The target was a VOC domain-containing protein with this sequence: MADFIPPAHKTASPFADMRGHHVAVRTPDLETAKRWYVEKLDFRVVAEWDYADERLAYLAPATDDHFHVEVLGGGEPAPVDVRPYTDLGDSLKYAGYHHFCLNVASVVDTVEELRRRGVTIVTEPFELPAISRRLAFFRDPFGNLIELAEVLA

The starting design was this minibinder: RKRYRDDEVSKSDMHKLYVKVIRYAADGFDAWPEYKRIMQSGLSRAEKYEAVLDLLDELAEERRRRER

The predicted pose of the binder on its target:
Amino acid sequence: MADFIPPAHKTASPFADMRGHHVAVRTPDLETAKRWYVEKLDFRVVAEWDYADERLAYLAPATDDHFHVEVLGGGEPAPVDVRPYTDLGDSLKYAGYHHFCLNVASVVDTVEELRRRGVTIVTEPFELPAISRRLAFFRDPFGNLIELAEVLA
Amino acid sequence: RKRYRDDEVSKSDMHKLYVKVIRYAADGFDAWPEYKRIMQSGLSRAEKYEAVLDLLDELAEERRRRER
Repeated sequence: MADFIPPAHKTASPFADMRGHHVAVRTPDLETAKRWYVEKLDFRVVAEWDYADERLAYLAPATDDHFHVEVLGGGEPAPVDVRPYTDLGDSLKYAGYHHFCLNVASVVDTVEELRRRGVTIVTEPFELPAISRRLAFFRDPFGNLIELAEVLA
Repeated sequence: RKRYRDDEVSKSDMHKLYVKVIRYAADGFDAWPEYKRIMQSGLSRAEKYEAVLDLLDELAEERRRRER
């Protein structure tokens, strides 16, 4: 069991109202992004709008309205720094934004369903005792890593 | 298959192949490791274009095998 004890909340901070809201994915193909997240992850398209010459959307998890994937769709964005993510170890050779994470009740059950739906699983479930979690990673259709995490009892 | 020179392959031509790789990945035929290996190689632009065309042919064949 990890012995790390986080400090108390900083309730006097001028940033006390800051919350997580979204991560963004840039892709030329907004419709493929919407379809994939809806069909593979049961996400919901909760907003869609134009900005300049592009079209954007917020995609929210099945039962959560706090977190979103923002899709920055359209145009001809270059696939900059397209790195092979053959496994988690290889992915750590590259600096920058790496992944985002979704909490789930069961990583094992979630991976089994994602595999049934044809999603590329990058790692099988594994335990990380240092943070009392079970984890797994999968890949979206744009080559980005997504983590699943479960709190171990 | 036609061999290409670099001046016959535009950024838009490469982009069209990139979009096809995205769509195959979304349909369960994820070739990102192979695509990235090609694009990070020392090949010329035309050679990368040809290699990605070959990759897409392989993905189309794999789709046919899976759907039989």

All structures and binding changes described here were predicted by a computational model rather than measured.

The first candidate carried Q40V, in the binder's second helix, and the predicted verdict was beneficial. Gln40 had only grazed target Val82 and Tyr94, whereas valine settled against Asp81 and Val82 in a target loop. Binder Met39 also reached target Asp81, and binder Trp32 picked up target Arg139. A compact nonpolar side chain probably suited the surface around Val82 better than a flexible amide. This candidate became the baseline.

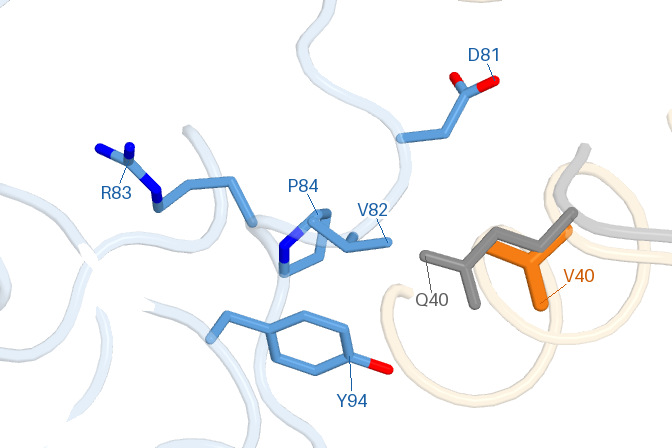
Q40V is shown with the old side chain in gray, the new one in orange, and target Asp81, Val82, Arg83, Pro84 and Tyr94 in blue. Dashes in these pictures mark polar contacts in a single prediction; the text follows the consensus of the predictions, so the two can differ.

Given S12Y, I22N and D30N, the next candidate was expected to bind far less well than the baseline. It could not be placed reliably on the target. Binder Ser12 had been peripheral, but Ile22 had rested against target Pro28 and Phe142, and binder Asp30 had made a hydrogen bond to target Thr120 and a salt bridge to Arg139. Making a hydrophobic contact polar and removing a charge could both have hurt.

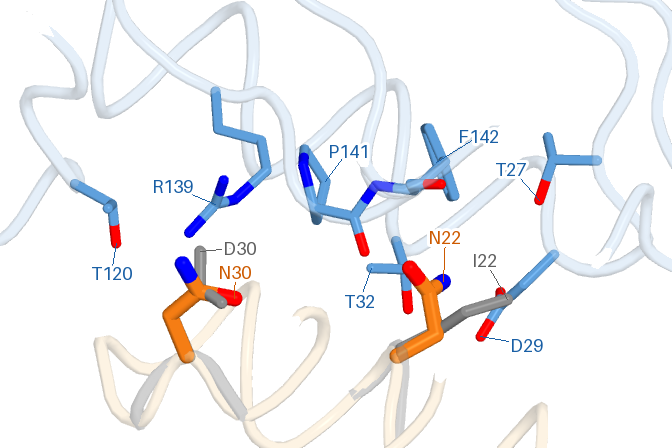
I22N and D30N are overlaid on the earlier pose, near target Thr120, Arg139, Pro141 and Phe142.

When D30S alone was introduced into the baseline, predicted binding declined sharply. Again no dependable pose emerged. Serine is shorter than aspartate and neutral, so it could not have kept the salt bridge to target Arg139 and might not have reached Thr120. This suggested that Asp30, in the loop between the binder's helices, served as an anchor.

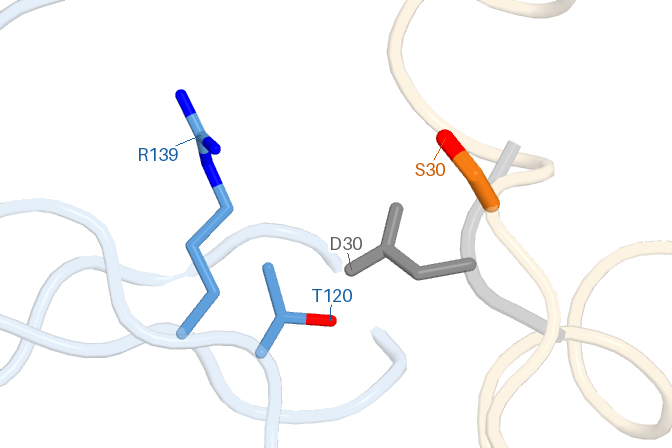
D30S is shown beside target Thr120 and Arg139.

For A25G, in the first helix, the computed verdict was strongly detrimental. The methyl group of binder Ala25 had lain against target Pro141, which glycine scarcely reached. Binder Trp32 also lost its packing and backbone hydrogen bond with that proline. Despite some new contacts elsewhere, glycine probably left a gap in a close fit, and it may have loosened the helix too.

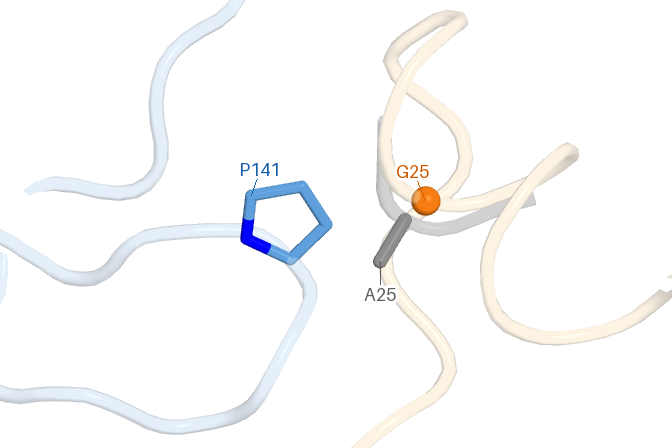
A25G is shown next to target Pro141.

With Y35A, in the second helix, the candidate was expected to fall far short of the baseline. Binder Tyr35 had merely brushed target Pro79 and Asp81, so alanine's lack of any lasting contact hardly explained so large a drop. However, binder Trp32 lost target Pro84, and binder Lys36 moved off target Val82 onto Pro84. The ring may have been holding its neighbours in position.

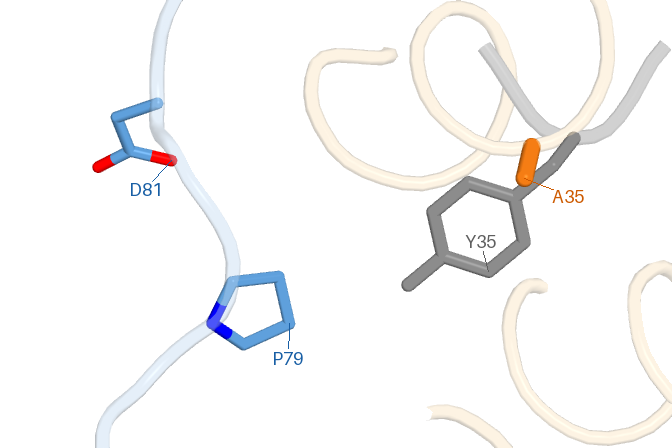
Y35A is shown with target Pro79 and Asp81.

When A26V, Y35W and K36R went in together, modelled binding fell steeply. The candidate had no trustworthy placement. In the baseline, binder Ala26 had touched target Pro141, while binder Lys36 had lain along target Val82, hydrogen-bonded to its backbone and paired with Asp90. Each mutation added bulk, so crowding was plausible, but none could be singled out.

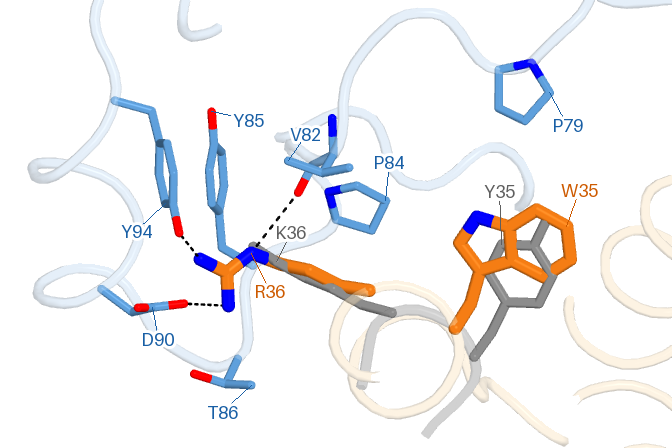
K36R and Y35W are shown among target Pro79, Val82, Pro84 and Asp90.

The combination of H15R, W32N and V40R was predicted to be highly detrimental. Binder Trp32 had spanned target Pro84, Arg139 and the stretch from Pro141 to Gly143, and asparagine kept only the hydrogen bond to the Pro141 backbone. Binder Arg15 retained target Glu76 but lost Pro28, while binder Arg40 met target Arg83 and Pro84 in place of Asp81 and Val82. Losing the broad indole surface seemed a likely cost, although either arginine could have contributed.

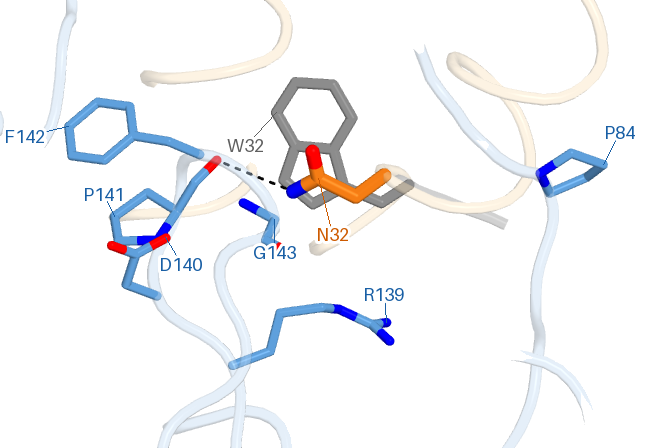
W32N is shown with target Pro84 and the segment from Arg139 to Gly143.

Given I22V, in the first helix, the candidate was expected to bind less well than the baseline. Valine stayed on target Phe142 and gained Pro141 but let go of Pro28, and binder His15 also slipped from target Pro28 to Pro77. The extra carbon of isoleucine apparently helped it bridge the target loops carrying Pro28 and Phe142.

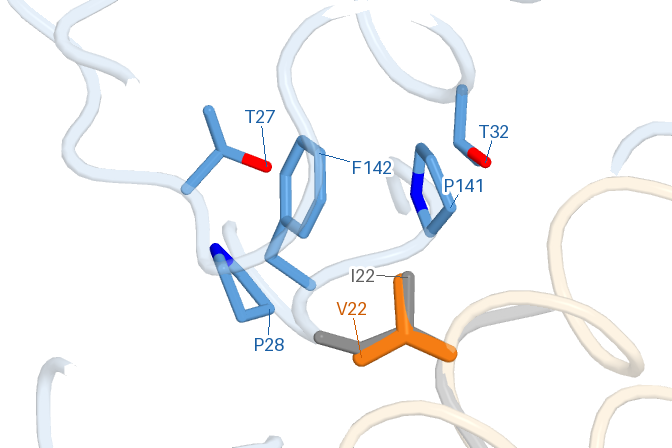
I22V is shown near target Pro28, Thr32, Pro141 and Phe142.

When I22F was introduced instead, predicted binding declined severely. The ring kept target Pro28 and Phe142 and added Asp29, Thr32, Ala33 and Pro141. Elsewhere, though, binder His15 lost target Pro28, binder Trp32 lost target Arg139, and binder Lys36 lost its salt bridge to target Asp90. Phenylalanine may have wedged the surfaces out of register. Taken with valine, this pointed to a site that needed a particular size and shape.

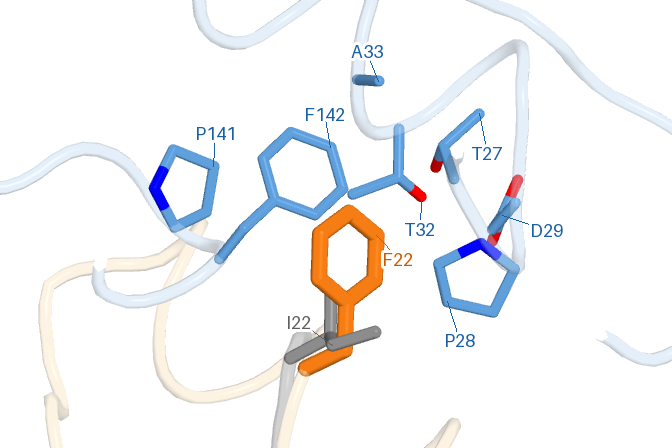
I22F is shown among target Pro28, Asp29, Thr32, Ala33, Pro141 and Phe142.

The computed verdict on Y18F, also in the first helix, was strongly detrimental. Phenylalanine sat against target Pro28 and Pro79 just as tyrosine had, so the local contacts did not explain the result. Farther away, binder Trp32 lost target Pro84, binder Met39 lost target Asp81, and binder Lys36 gave up its hydrogen bond to the target's Val82 backbone. The hydroxyl seemed to matter, perhaps indirectly.

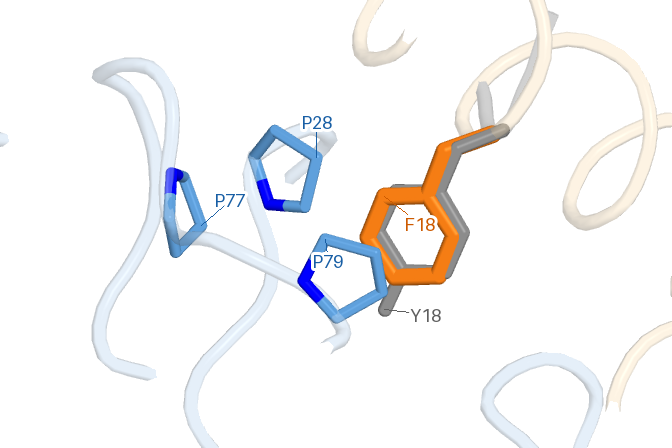
Y18F is shown beside target Pro28, Pro77 and Pro79.

With S12Y, A26K and D30W, the candidate was expected to trail the baseline by a wide margin. Its position on the target was uncertain. Tryptophan removed the carboxylate that had engaged target Thr120 and Arg139, and lysine put a long, charged chain where alanine had fitted against target Pro141. The earlier D30S result made the lost aspartate a reasonable suspect, without clearing the other mutations.

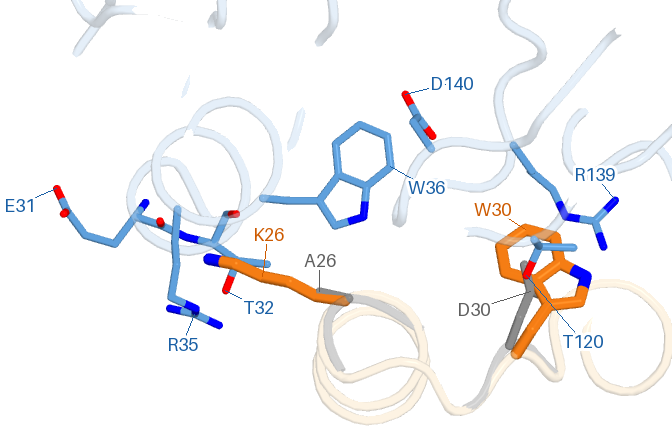
D30W and A26K are superimposed on the earlier pose, near target Thr32, Arg35, Trp36, Thr120 and Arg139.

When Y18F, V19P and K36D were combined, modelled binding dropped heavily. No convincing complex was found, but each mutation had a plausible cost. Y18F had already fared poorly alone. Proline, replacing a valine that touched target Pro28, was liable to distort the first helix. Aspartate at binder position 36 brought a negative charge to where lysine had paired with target Asp90.

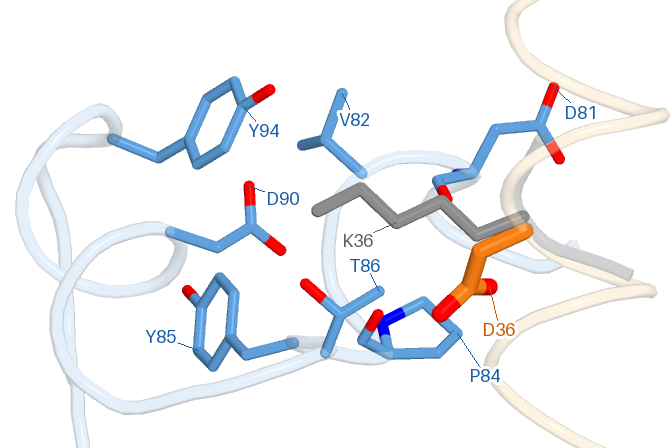
K36D is laid onto the earlier pose, with target Asp81, Val82, Pro84 and Asp90.

H15F, in the first helix, was predicted to be inconsequential. Like histidine, phenylalanine lay against target Pro28 and Glu76, and it also reached Pro77. Binder Lys36 gained a hydrogen bond to the backbone of target Pro84, while binder Val19 lost target Pro28. Either flat ring seemed adequate here, and the baseline kept His15.

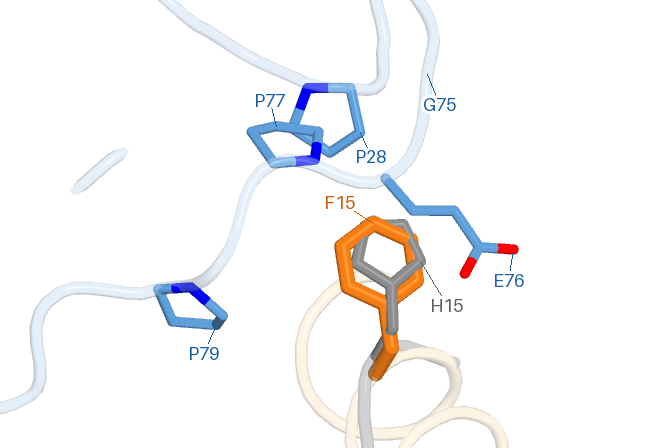
H15F is shown with target Pro28, Gly75, Glu76, Pro77 and Pro79.

Given R23K, D27I and M39F, the candidate was expected to surpass the baseline in binding. In the second helix, Met39 had contacted only target Asp81, whereas phenylalanine covered Ala78 and Pro79 as well, a surface that plausibly suited an aromatic ring. In the first helix, Lys23 gave up the salt bridge that arginine had made to target Asp29, and binder position 27 had no persistent contact before or after.

The rest of the interface adjusted too. Binder Ser12 gained a hydrogen bond to target Glu76, and binder Val19 and Ile22 reached target Asp29 and Pro141, respectively, while binder Ala26 left Pro141 and Trp32 lost its hydrogen bond there. This candidate alone could not apportion the credit. All three mutations joined Q40V in the new baseline.

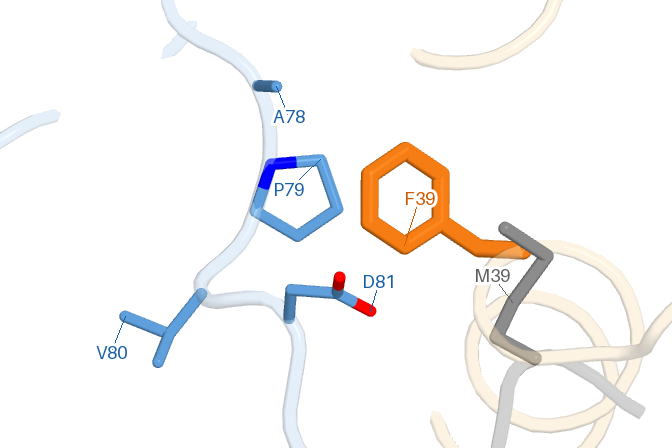
M39F is shown beside target Ala78, Pro79, Val80 and Asp81.

When the reversion F39M was introduced into that baseline, predicted binding declined sharply. Methionine held target Asp81 but not Ala78 or Pro79, and the contacts just gained by binder Ser12, Val19 and Ile22 disappeared. A salt bridge from binder Lys23 to target Asp29 did not compensate. Because Lys23 and Ile27 stayed in the binder, this isolated Phe39 as important, and suggested that its ring influenced how both helices sat.

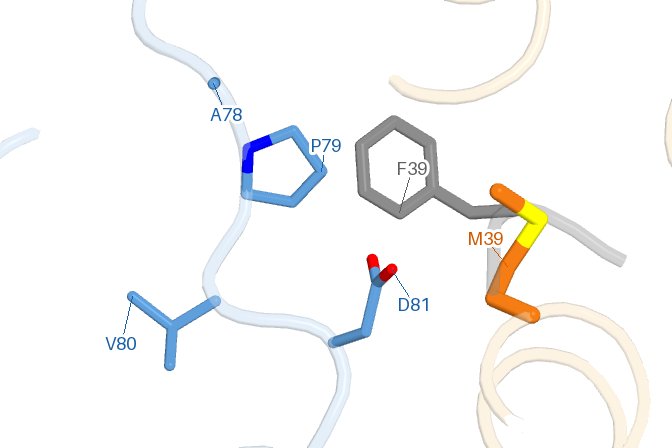
F39M is shown against the target segment from Ala78 to Asp81.

For H15Y, I22A and V40A together, the computed verdict was heavily detrimental. Binder Tyr15 added hydrogen bonds to the backbones of target Pro28 and Gly75 and touched Pro77. However, binder Ala22 kept only target Phe142, losing Pro28 and Pro141, and binder Ala40 lost valine's hold on target Asp81, Val82 and Arg83. The missing packing probably outweighed anything the tyrosine offered, though the effects were not separated.

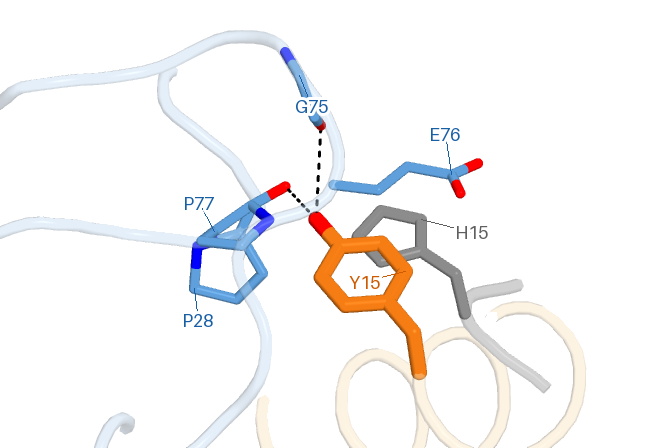
H15Y is shown near target Pro28, Gly75, Glu76 and Pro77.

The best design overall carried R23K, D27I, M39F and Q40V. Its interface was modelled with confidence, and it was predicted to bind far better than the starting design. Its sequence was: RKRYRDDEVSKSDMHKLYVKVIKYAAIGFDAWPEYKRIFVSGLSRAEKYEAVLDLLDELAEERRRRER

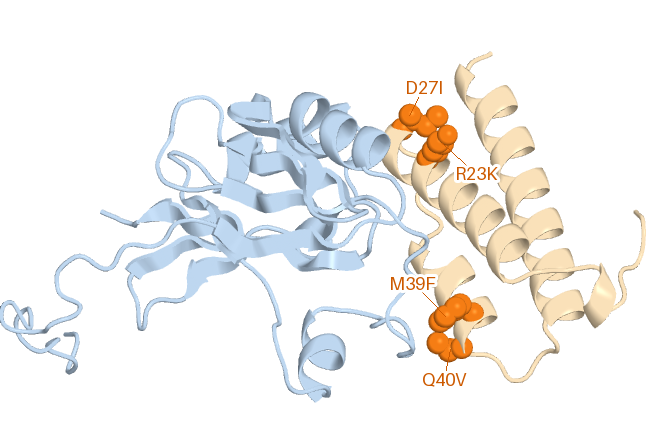
The whole final complex is shown with the target in pale blue, the binder in pale orange, and the side chains that differ from the start as orange spheres.

The predictions favored a binder that laid closely fitted nonpolar and aromatic side chains against the target's proline-bearing loops. On the first helix, that meant Tyr18, with its hydroxyl, against target Pro28 and Pro79, a medium-sized Ile22 between target Pro28 and Phe142, and the methyl of Ala25 on target Pro141. Binder position 15 accepted histidine or phenylalanine. In the connecting loop, the preference was for an acidic Asp30 facing target Thr120 and Arg139.

On the second helix, the predictions favored an aromatic Phe39 over target Ala78, Pro79 and Asp81, a branched Val40 against target Asp81 to Arg83, and Tyr35 despite its modest contact. Binder Trp32 and Lys36 also looked worth keeping, for broad packing and hydrogen bonds to the target backbone, although they were changed only in combinations. The changes to avoid were removing the loop's carboxylate, shrinking or enlarging binder position 22, trimming Tyr18, Tyr35 or Phe39, and putting glycine, or probably proline, on the first helix's binding face.